# An antibody against a TrmB domain protein from Desulfoluna

A phenylalanine on the target's N-terminal helix stood out at this site, an aromatic ring lying where the antibody's heavy and light chains met. The target was a transcription regulator TrmB N-terminal domain-containing protein from Desulfoluna, possibly a single domain of it, and the binder was an antibody Fv.

Target sequence: MHMDQKIFTLGLPTETVSCYLLLTGLADQDLPLTRRGVEPLWAGDAAGFHAALGELERRGVIAIPEEADAPLRLLPPEMWRD

Starting Fv: VH: EVQLVESGGGLVQPGGSLRLSCAASGFTLSSLLMSWVRQAPGKGLEWVSVILSKPLINYADSVKGRFTISRHNSKNTLYLQMNSLRAEDTAVYYCARLLGDDLVWGQGTTVTVSS VL: DIVMTQSPSFLSASVGDRVTITCRASQGISIVVAWYQQKPGKAPKLLIYANDKLQSGVPSRFSGSGSGTEFTLTISSLQPEDFATYYCQQLFIHLRSTFGQGTKLEIK

A model of the two together, with the target as the first chain:
């Protein structure tokens, strides 16, 4: 189980929280967390997806690799910034 | 103005089917976690189903295998297909955006399963 | 599933009273809850989200607290319009959510 409910306490926009739930849900199914693999599963527009990822990274929730084919890293809640 | 409006409820016999619809306005539901919640007469709230994306759908054990949640992004509408209905499925069904600080519930649509 | 158990199931109180309703999760670490008020024939109304954050437009006499597996809704000075049924909800984990069984608050 990859999801941590601390995500609901950070004051993040609803779409950003939904992005986190997408990532952790895919991780729980052992599906790839590459940006290229995840983006088609995002039902909103691409700008919304990238903005949500950017916010998650700024808050220390994820680490975004340079290459789109490299997997995103879900960071432990101890690293998350308020 | 953010709004959810349910429709498609009615009277159906046990073993029958109904499809509920939930039209969203004032926001786009396609990227959001969306839910169905029901309330039987005189009873409490019961979460029924959630959709985030096609591989990320879940159901309460009481409806799993009989109900199917879906959405149509261009129509901005959430659906609940209810098959093999039972008397205990009688309830007001709400669709809801239950995430974030601006939670929204519809007004509900009533499903009655009775012989 | 995480079972959310509310205490008490029924509460009789007078206007002006301080009332406390508790909600306990059967399992999990760092559960996050929301609290709702529901009046007969109406959809539920959000009062508190993310354990302790007051929803916009909700009177300040409502407050939420708690962490881990135990959570509390407090009404500091009960008003006539507060007689309703109250629910806690465990926010989504494993793409599942659960509600407590409800607490009916009646006028004494």
């Amino acid at each position: 189980m990859h999801m941590d409910q601390k995500i609901f306490t950070l004051g993040l926009p609803t779409e950003t929280v939904s992005c986190y739930l997408l990532l952790t849900g895919l991780a729980d199914q052992d599906l790839p967390l590459t940006r290229r693999g995840v983006e088609p599963l995002w039902a909103g527009d691409a700008a919304g997806f990238h903005a949500a990822l950017g916010e998650l990274e700024r808050r220390g929730v994820i680490a975004i690799p340079e290459e789109a084919d490299a997997p995103l890293r879900l960071l432990p809640p101890e690293m998350w910034r308020d | 103005e953010v709004q959810l409006v349910e429709s498609g409820g009615g009277l159906v016999q046990p073993g029958g089917s109904l499809r509920l619809s939930c039209a969203a306005s004032g926001f786009t539901l396609s990227s959001l976690l969306m839910s169905w919640v029901r309330q039987a007469p005189g009873k409490g709230l019961e979460w029924v189903s959630v959709i985030l994306s096609k591989p990320l759908i879940n159901y309460a054990d009481s409806v799993k295998g009989r109900f199917t949640i879906s959405r149509h992004n261009s129509k901005n509408t959430l659906y609940l297909q209810m098959n093999s209905l039972r008397a205990e499925d009688t309830a007001v069904y709400y669709c809801a955006r239950l995430l974030g600080d601006d939670l929204v519930w519809g007004q509900g649509t009533t499903v009655t399963v009775s012989s | 599933d995480i079972v959310m158990t509310q205490s008490p199931s029924f509460l009789s109180a007078s206007v002006g009273d301080r009332v406390t309703i508790t909600c306990r999760a059967s399992q999990g670490i760092s559960i996050v809850v929301a609290w709702y008020q529901q009046k007969p024939g109406k959809a539920p109304k959000l009062l508190i989200y993310a354990n302790d954050k007051l929803q916009s437009g909700v009177p300040s006499r409502f407050s939420g607290s708690g962490s881990g597996t135990e959570f509390t809704l407090t009404i500091s000075s009960l008003q006539p319009e507060d007689f309703a049924t109250y629910y806690c909800q465990q926010l989504f984990i494993h793409l599942r959510s659960t509600f407590g069984q409800g607490t009916k608050l009646e006028i004494k």

Every structure here was modelled, and every gain, loss or tie in affinity was a computational estimate rather than a measurement. Numbering is sequential along each chain, with no antibody scheme applied.

That ring, target Phe8, belonged to a largely helical surface interrupted by short loops. Each candidate carried one replacement and was compared with the reference, the best design up to that point, beginning with the starting Fv.

## Light-chain Val32 to Arg

Val32, in CDR-L1, lay against target Gln5 and Phe8, its backbone hydrogen-bonded to Gln5. Introducing Arg sharply lowered the predicted affinity. The candidate could not be placed reliably on the target, perhaps because a long, charged side chain had no room beside the ring.

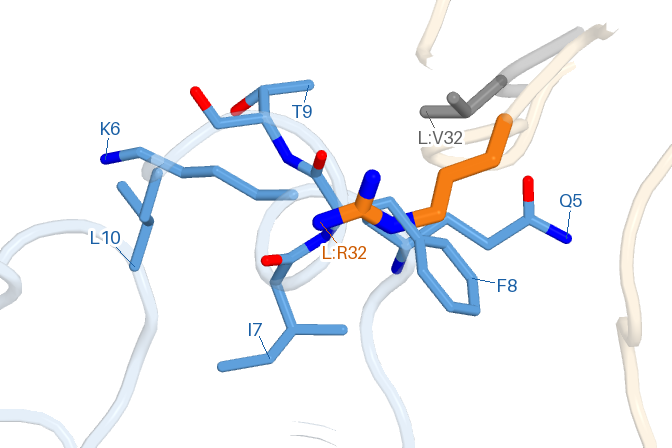
Light-chain Val32 to Arg, laid onto the earlier design's pose near target Gln5, Phe8 and Thr9, with the old side chain gray, the new one orange and target residues blue. Throughout, dashed lines are the polar contacts of just the one model drawn; a bond that most other predictions lack is treated as absent in the text.

## Heavy-chain Leu52 to Gln

Leu52, in CDR-H2, rested on target Ser18, Leu21 and Leu22. Against the reference, the Gln candidate was predicted to bind far more weakly. Its binding mode was uncertain, but a polar amide would be a poor partner for those leucines.

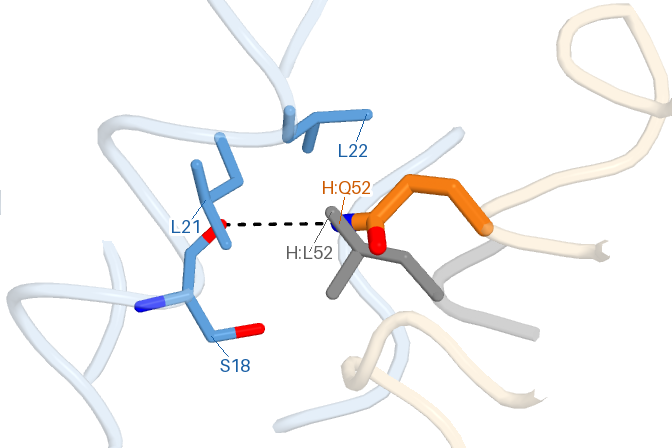
Heavy-chain Leu52 to Gln, with target Ser18, Leu21 and Leu22.

## Heavy-chain Leu52 to Ser

The same leucine, covering target Ser18, Leu21 and Leu22, was next replaced by Ser. Computationally, this candidate compared very unfavorably with the reference. Again no dependable complex emerged. Since polar residues of both sizes fared badly, the patch probably needed hydrophobic cover.

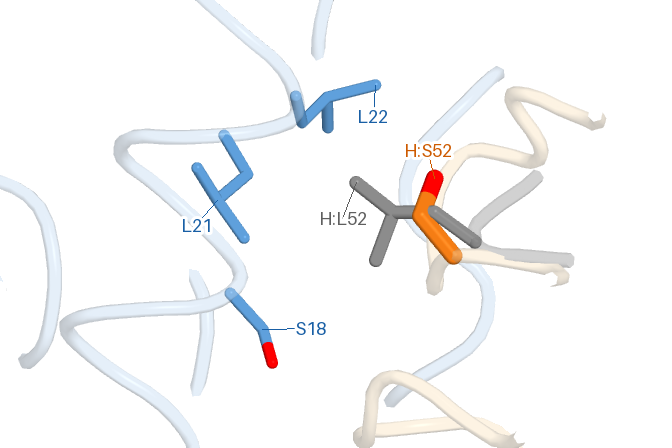
Heavy-chain Leu52 to Ser, laid onto the earlier design's pose beside target Ser18, Leu21 and Leu22.

## Light-chain Phe92 to Leu

Phe92, in CDR-L3, only grazed target Met3, Gln5 and Phe8. With Leu swapped in, the Fv ended up a weaker predicted binder. Leu92 settled against Phe8 and the backbone of heavy-chain Ser31 gained a hydrogen bond to target Ser18, but light-chain Leu91 lost its contact with Phe8. The original ring may have helped position its neighbor.

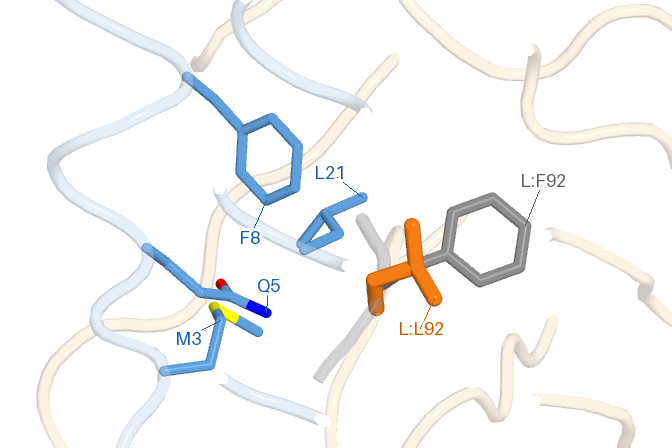
Light-chain Phe92 to Leu, with target Met3, Gln5, Phe8 and Leu21.

## Heavy-chain Leu56 to Val

Leu56, in CDR-H2, lay over target Leu22 and Gly25. Introducing Val cut the predicted affinity steeply. The model found no convincing orientation. A helical glycine leaves a shallow hollow, and the shorter valine may have been unable to reach into it.

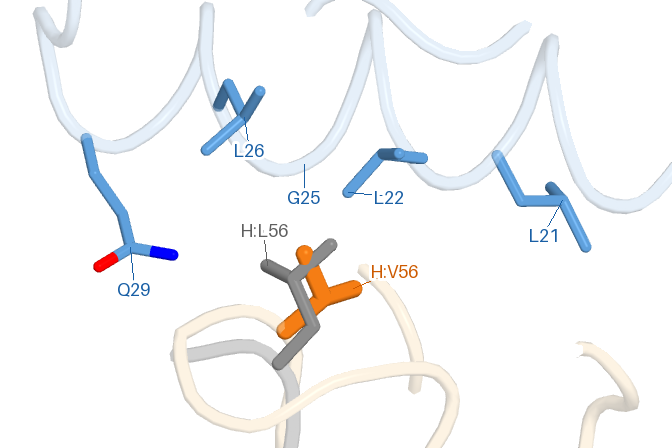
Heavy-chain Leu56 to Val, with target Leu22, Gly25 and their neighbors.

## Light-chain Ala50 to Met

Ala50, in CDR-L2, touched target Thr9. Relative to the reference, the Met candidate was expected to bind much more weakly. Its placement was unreliable. Where a methyl group already reached the helix, a longer side chain probably crowded it.

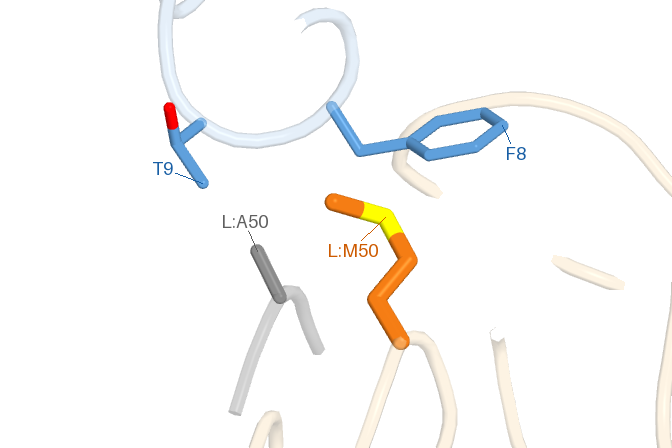
Light-chain Ala50 to Met, with target Phe8 and Thr9.

## Heavy-chain Leu32 to His

Leu32, in CDR-H1, leaned on target Thr14 and Glu15. In the calculation, the His candidate bound far less favorably than the reference. There was no trustworthy structure to inspect, though a flat, polar ring might fit this spot less well than leucine.

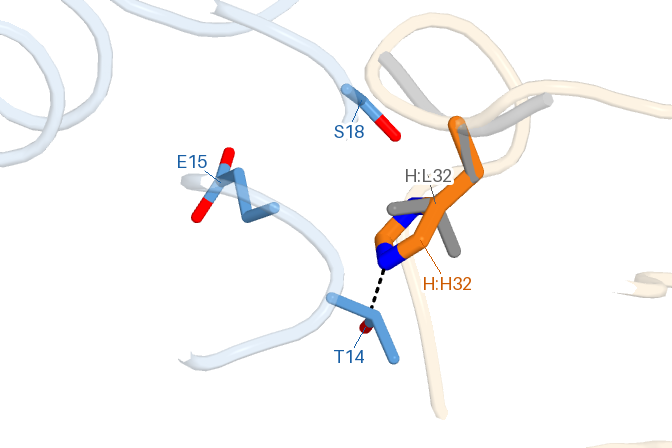
Heavy-chain Leu32 to His, with target Thr14, Glu15 and Ser18.

## Heavy-chain Ser53 to Gly

Ser53, in CDR-H2, just brushed target Leu22 and Leu41. Swapping in Gly gave a stronger predicted binder, which became the reference.

Glycine itself made only glancing contact with target Leu41 and Ala43. The gain appeared next door, where heavy-chain Lys54 now lay against target Pro40, hydrogen-bonded to its backbone, and formed a backbone-to-backbone hydrogen bond with Leu41. Removing the side chain probably gave the loop the room or flexibility to settle there.

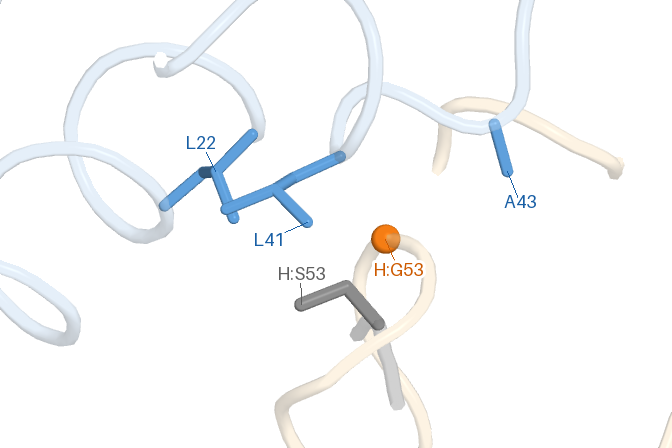
Heavy-chain Ser53 to Gly, with target Leu22, Leu41 and Ala43.

## Heavy-chain Ser31 to Asp

Ser31, in CDR-H1, hydrogen-bonded to target Glu15 and touched both it and Trp42. Introducing Asp greatly reduced the predicted affinity. Asp31 contacted Trp42 and Gly44 but no longer Glu15, and heavy-chain Lys54 lost its packing against target Pro40. A hydrogen-bond donor had become a carboxylate, which Glu15 likely repelled.

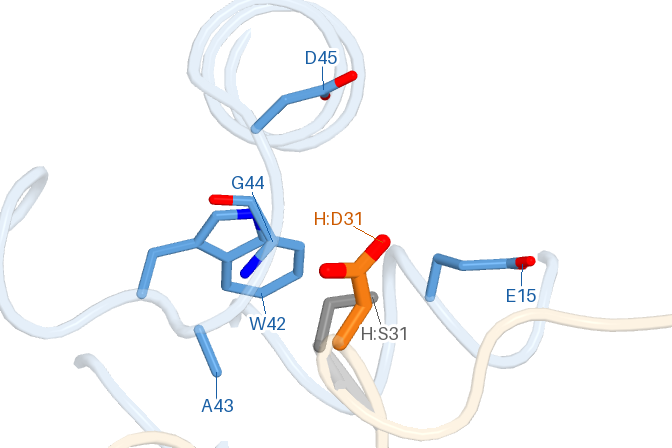
Heavy-chain Ser31 to Asp, with target Glu15, Trp42, Gly44 and Asp45.

## Heavy-chain Lys54 to Tyr

Lys54 ran along target Pro40, Leu41 and Ala43, hydrogen-bonding to the backbone at Pro40 and Leu41. Set beside the reference, the Tyr candidate was predicted to bind far more weakly. The complex was poorly defined. A bulky ring presumably could not follow that surface as the flexible, amine-tipped lysine did.

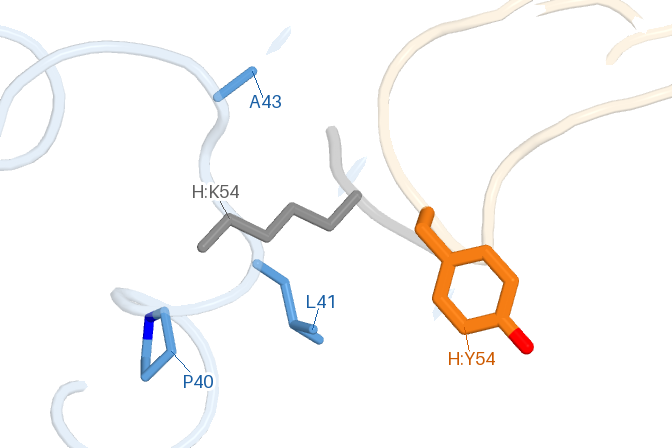
Heavy-chain Lys54 to Tyr, with target Pro40, Leu41 and Ala43.

## Heavy-chain Gly53 to Thr

Gly53 skimmed target Leu41 and Ala43. Computationally, the candidate carrying Thr bound much less favorably than the reference. Thr53 only brushed target Leu22 and Leu41, while heavy-chain Lys54 lost both its packing and its hydrogen bond at Pro40, and heavy-chain Ser31 its packing against Glu15. Restoring a side chain apparently undid much of what glycine had allowed.

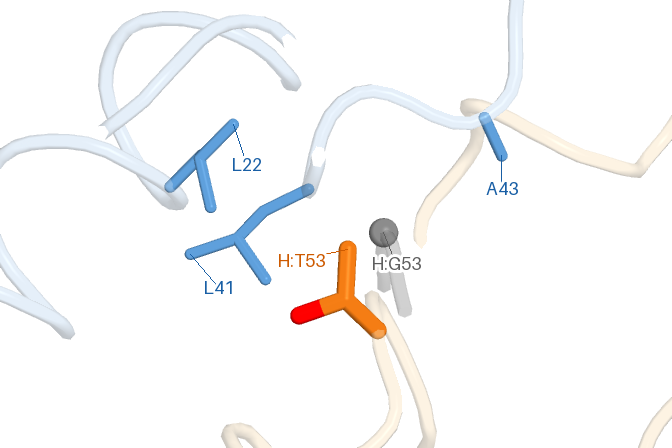
Heavy-chain Gly53 to Thr, with target Leu22, Leu41 and Ala43.

## Light-chain Ser30 to Asn

Ser30, in CDR-L1, made only marginal contact with target Gln5. With Asn in its place, the Fv was a stronger predicted binder and became the reference. Asn30 stayed equally peripheral, so the contacts did not explain the gain.

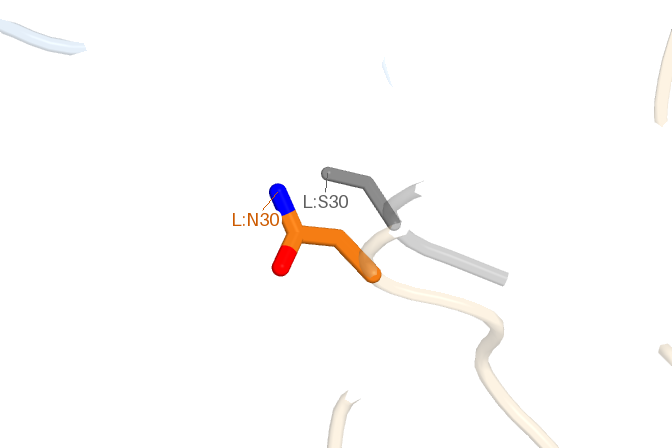
Light-chain Ser30 to Asn, with no target residue near enough to be drawn.

## Heavy-chain Leu99 to Ser

Leu99, in CDR-H3, nestled against target Phe8, Val17 and Leu21, its backbone hydrogen-bonded to Thr14. Introducing Ser lowered the predicted affinity. Ser99 merely grazed Phe8, Thr14 and Ser18, the hydrogen bond was gone, and light-chain Lys53 lost contact with target Thr9. A small polar residue probably left this hydrophobic pocket underfilled.

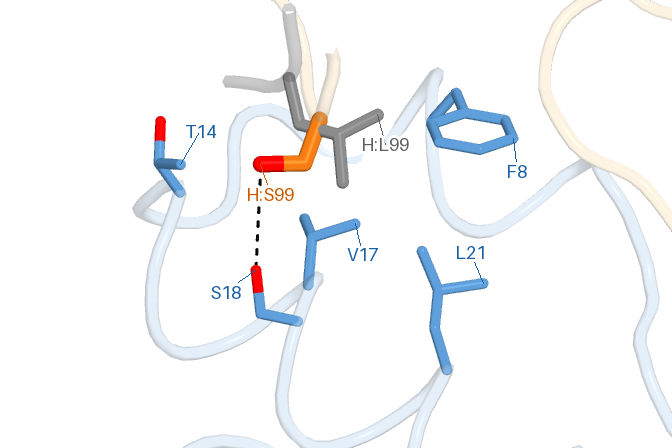
Heavy-chain Leu99 to Ser, with target Phe8, Thr14, Val17, Ser18 and Leu21.

## Light-chain Ile93 to Phe

Ile93, in CDR-L3, rested against target Gln5. The Phe candidate and the reference were predicted to bind about equally, so Ile stayed. Phe93 kept the Gln5 contact, and light-chain Val32 picked up target Thr9. This position seemed to have room for a ring but little use for one.

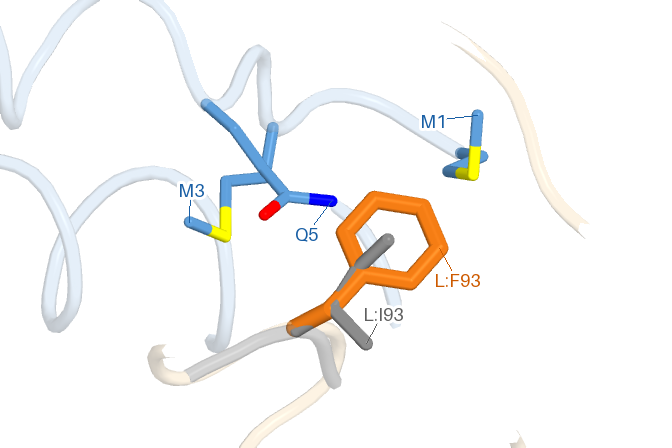
Light-chain Ile93 to Phe, with target Met1, Met3 and Gln5.

## Heavy-chain Gly53 to Arg

In this reference, Gly53 lightly touched target Leu41, Trp42 and Ala43. The Arg candidate was computed to bind far less favorably. No credible arrangement was found. With Ser, Thr and Arg all behind Gly, the loop seemed to fit best with no side chain here.

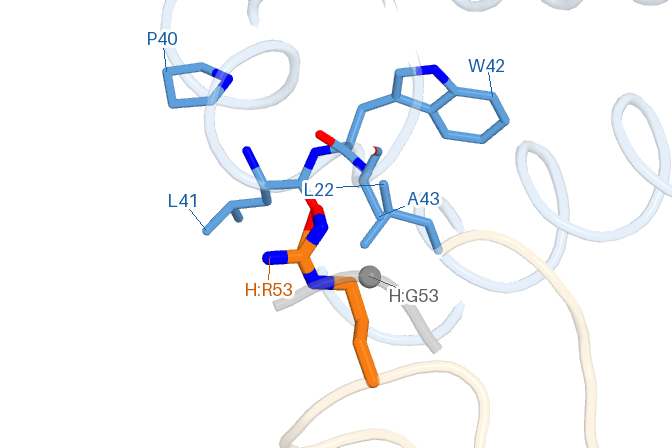
Heavy-chain Gly53 to Arg, with target Leu22 and Pro40 through Ala43.

## Heavy-chain Leu32 to His in the updated reference

Leu32 still lay against target Thr14 and Glu15, now with heavy-chain Gly53 and light-chain Asn30 present. Swapping in His gave a weaker predicted binder, though the drop was smaller than before.

His32 kept both contacts and added a hydrogen bond to Thr14. However, heavy-chain Arg97 lost its contact with Thr14, and heavy-chain Leu99 its backbone hydrogen bond. The new bond apparently came at the expense of CDR-H3.

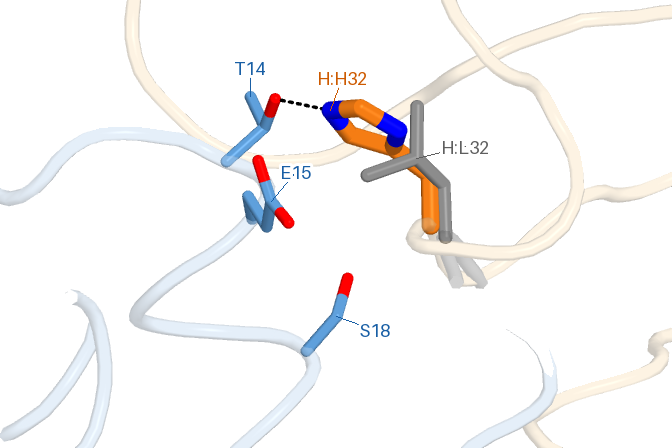
Heavy-chain Leu32 to His, with target Thr14, Glu15 and Ser18.

## Heavy-chain Leu99 to Val

Leu99, against target Phe8, Val17 and Leu21 and backbone-bonded to Thr14, was next shortened to Val. This raised the predicted affinity, and the candidate became the reference.

Val99 gave up Leu21 but kept the rest, while heavy-chain Asp101 came to lie against target Leu12 and formed a backbone-to-backbone hydrogen bond with it. Unlike serine, valine preserved the hydrophobic contact, and its smaller size may have let CDR-H3 sit closer.

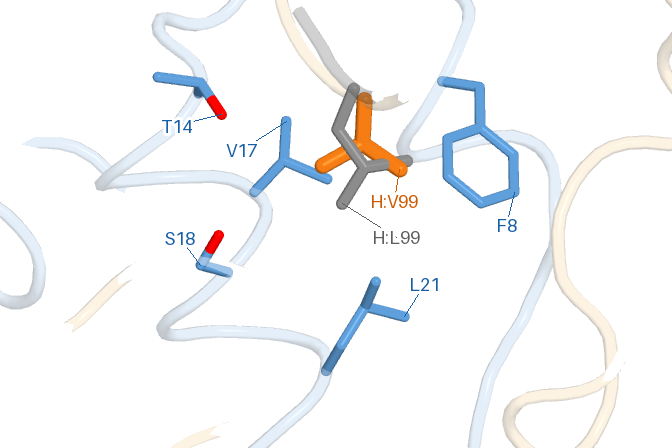
Heavy-chain Leu99 to Val, with target Phe8, Thr14, Val17 and Leu21.

## Heavy-chain Leu32 to Gly

Leu32, still against target Thr14 and Glu15, was replaced by Gly. Compared with the reference, this candidate was predicted to bind more weakly.

Gly32 hardly reached Thr14 and Ser18. In the heavy chain, Arg97 gained a hydrogen bond to Thr14, but Ser30 traded its hydrogen bond to target Ala43 for simple contact, and Ser31 lost Trp42. Together with the His results, this suggested that leucine both filled the space and kept neighboring residues in register.

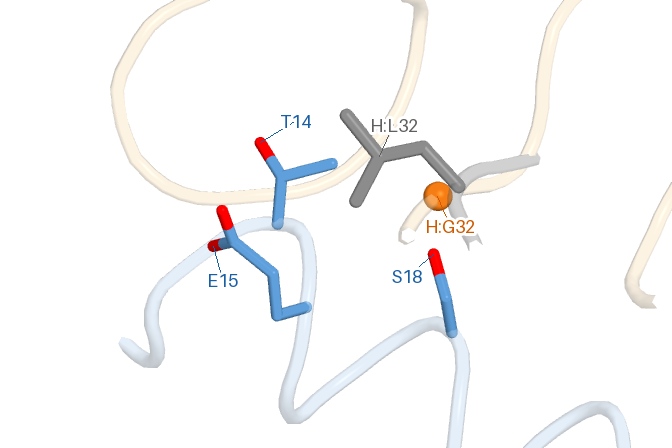
Heavy-chain Leu32 to Gly, with target Thr14, Glu15 and Ser18.

## The resulting design and what the target favored

The best design carried heavy-chain Ser53 to Gly, light-chain Ser30 to Asn and heavy-chain Leu99 to Val. It was predicted to bind far better than the starting Fv, with a confidently modelled interface.

Final Fv: VH: EVQLVESGGGLVQPGGSLRLSCAASGFTLSSLLMSWVRQAPGKGLEWVSVILGKPLINYADSVKGRFTISRHNSKNTLYLQMNSLRAEDTAVYYCARLVGDDLVWGQGTTVTVSS VL: DIVMTQSPSFLSASVGDRVTITCRASQGINIVVAWYQQKPGKAPKLLIYANDKLQSGVPSRFSGSGSGTEFTLTISSLQPEDFATYYCQQLFIHLRSTFGQGTKLEIK

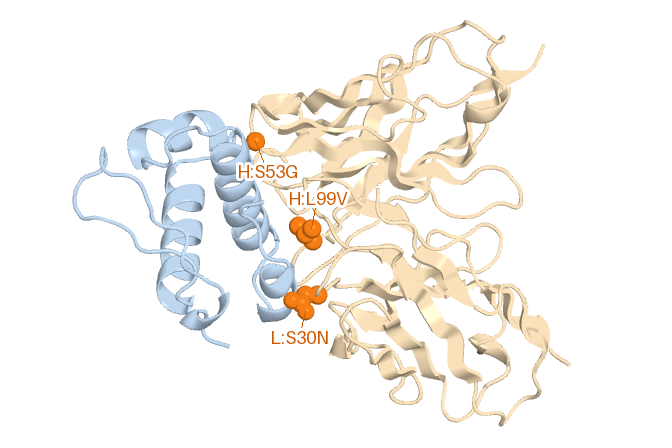
The whole final complex, with the target pale blue, the binder pale orange and side chains that differ from the start as orange spheres.

The predictions favored well-fitted aliphatic side chains along the target's helices. In the heavy chain, that meant Leu52 and Leu56 around target Leu22, Leu32 over Thr14 and Glu15, and Val99 against Phe8 and Val17. In the light chain, compact Val32 and Ala50 suited Phe8 and Thr9, with Leu91 also meeting the ring and Phe92 preferred beside it. Light-chain position 93 took Ile or Phe, and Asn30 helped for no visible reason.

They also favored hydrogen bonds to the target's backbone, from heavy-chain Lys54 to Pro40 and Leu41 and from heavy-chain Asp101 to Leu12. Both sets appeared when a nearby residue became smaller. Heavy-chain position 53 did best as Gly, and position 31 as Ser, able to donate a hydrogen bond to target Glu15.

The models argued against an acid facing Glu15, polar residues on the hydrophobic patches, extra bulk at light-chain positions 32 and 50 or heavy-chain positions 53 and 54, and shortening heavy-chain Leu32 or Leu56.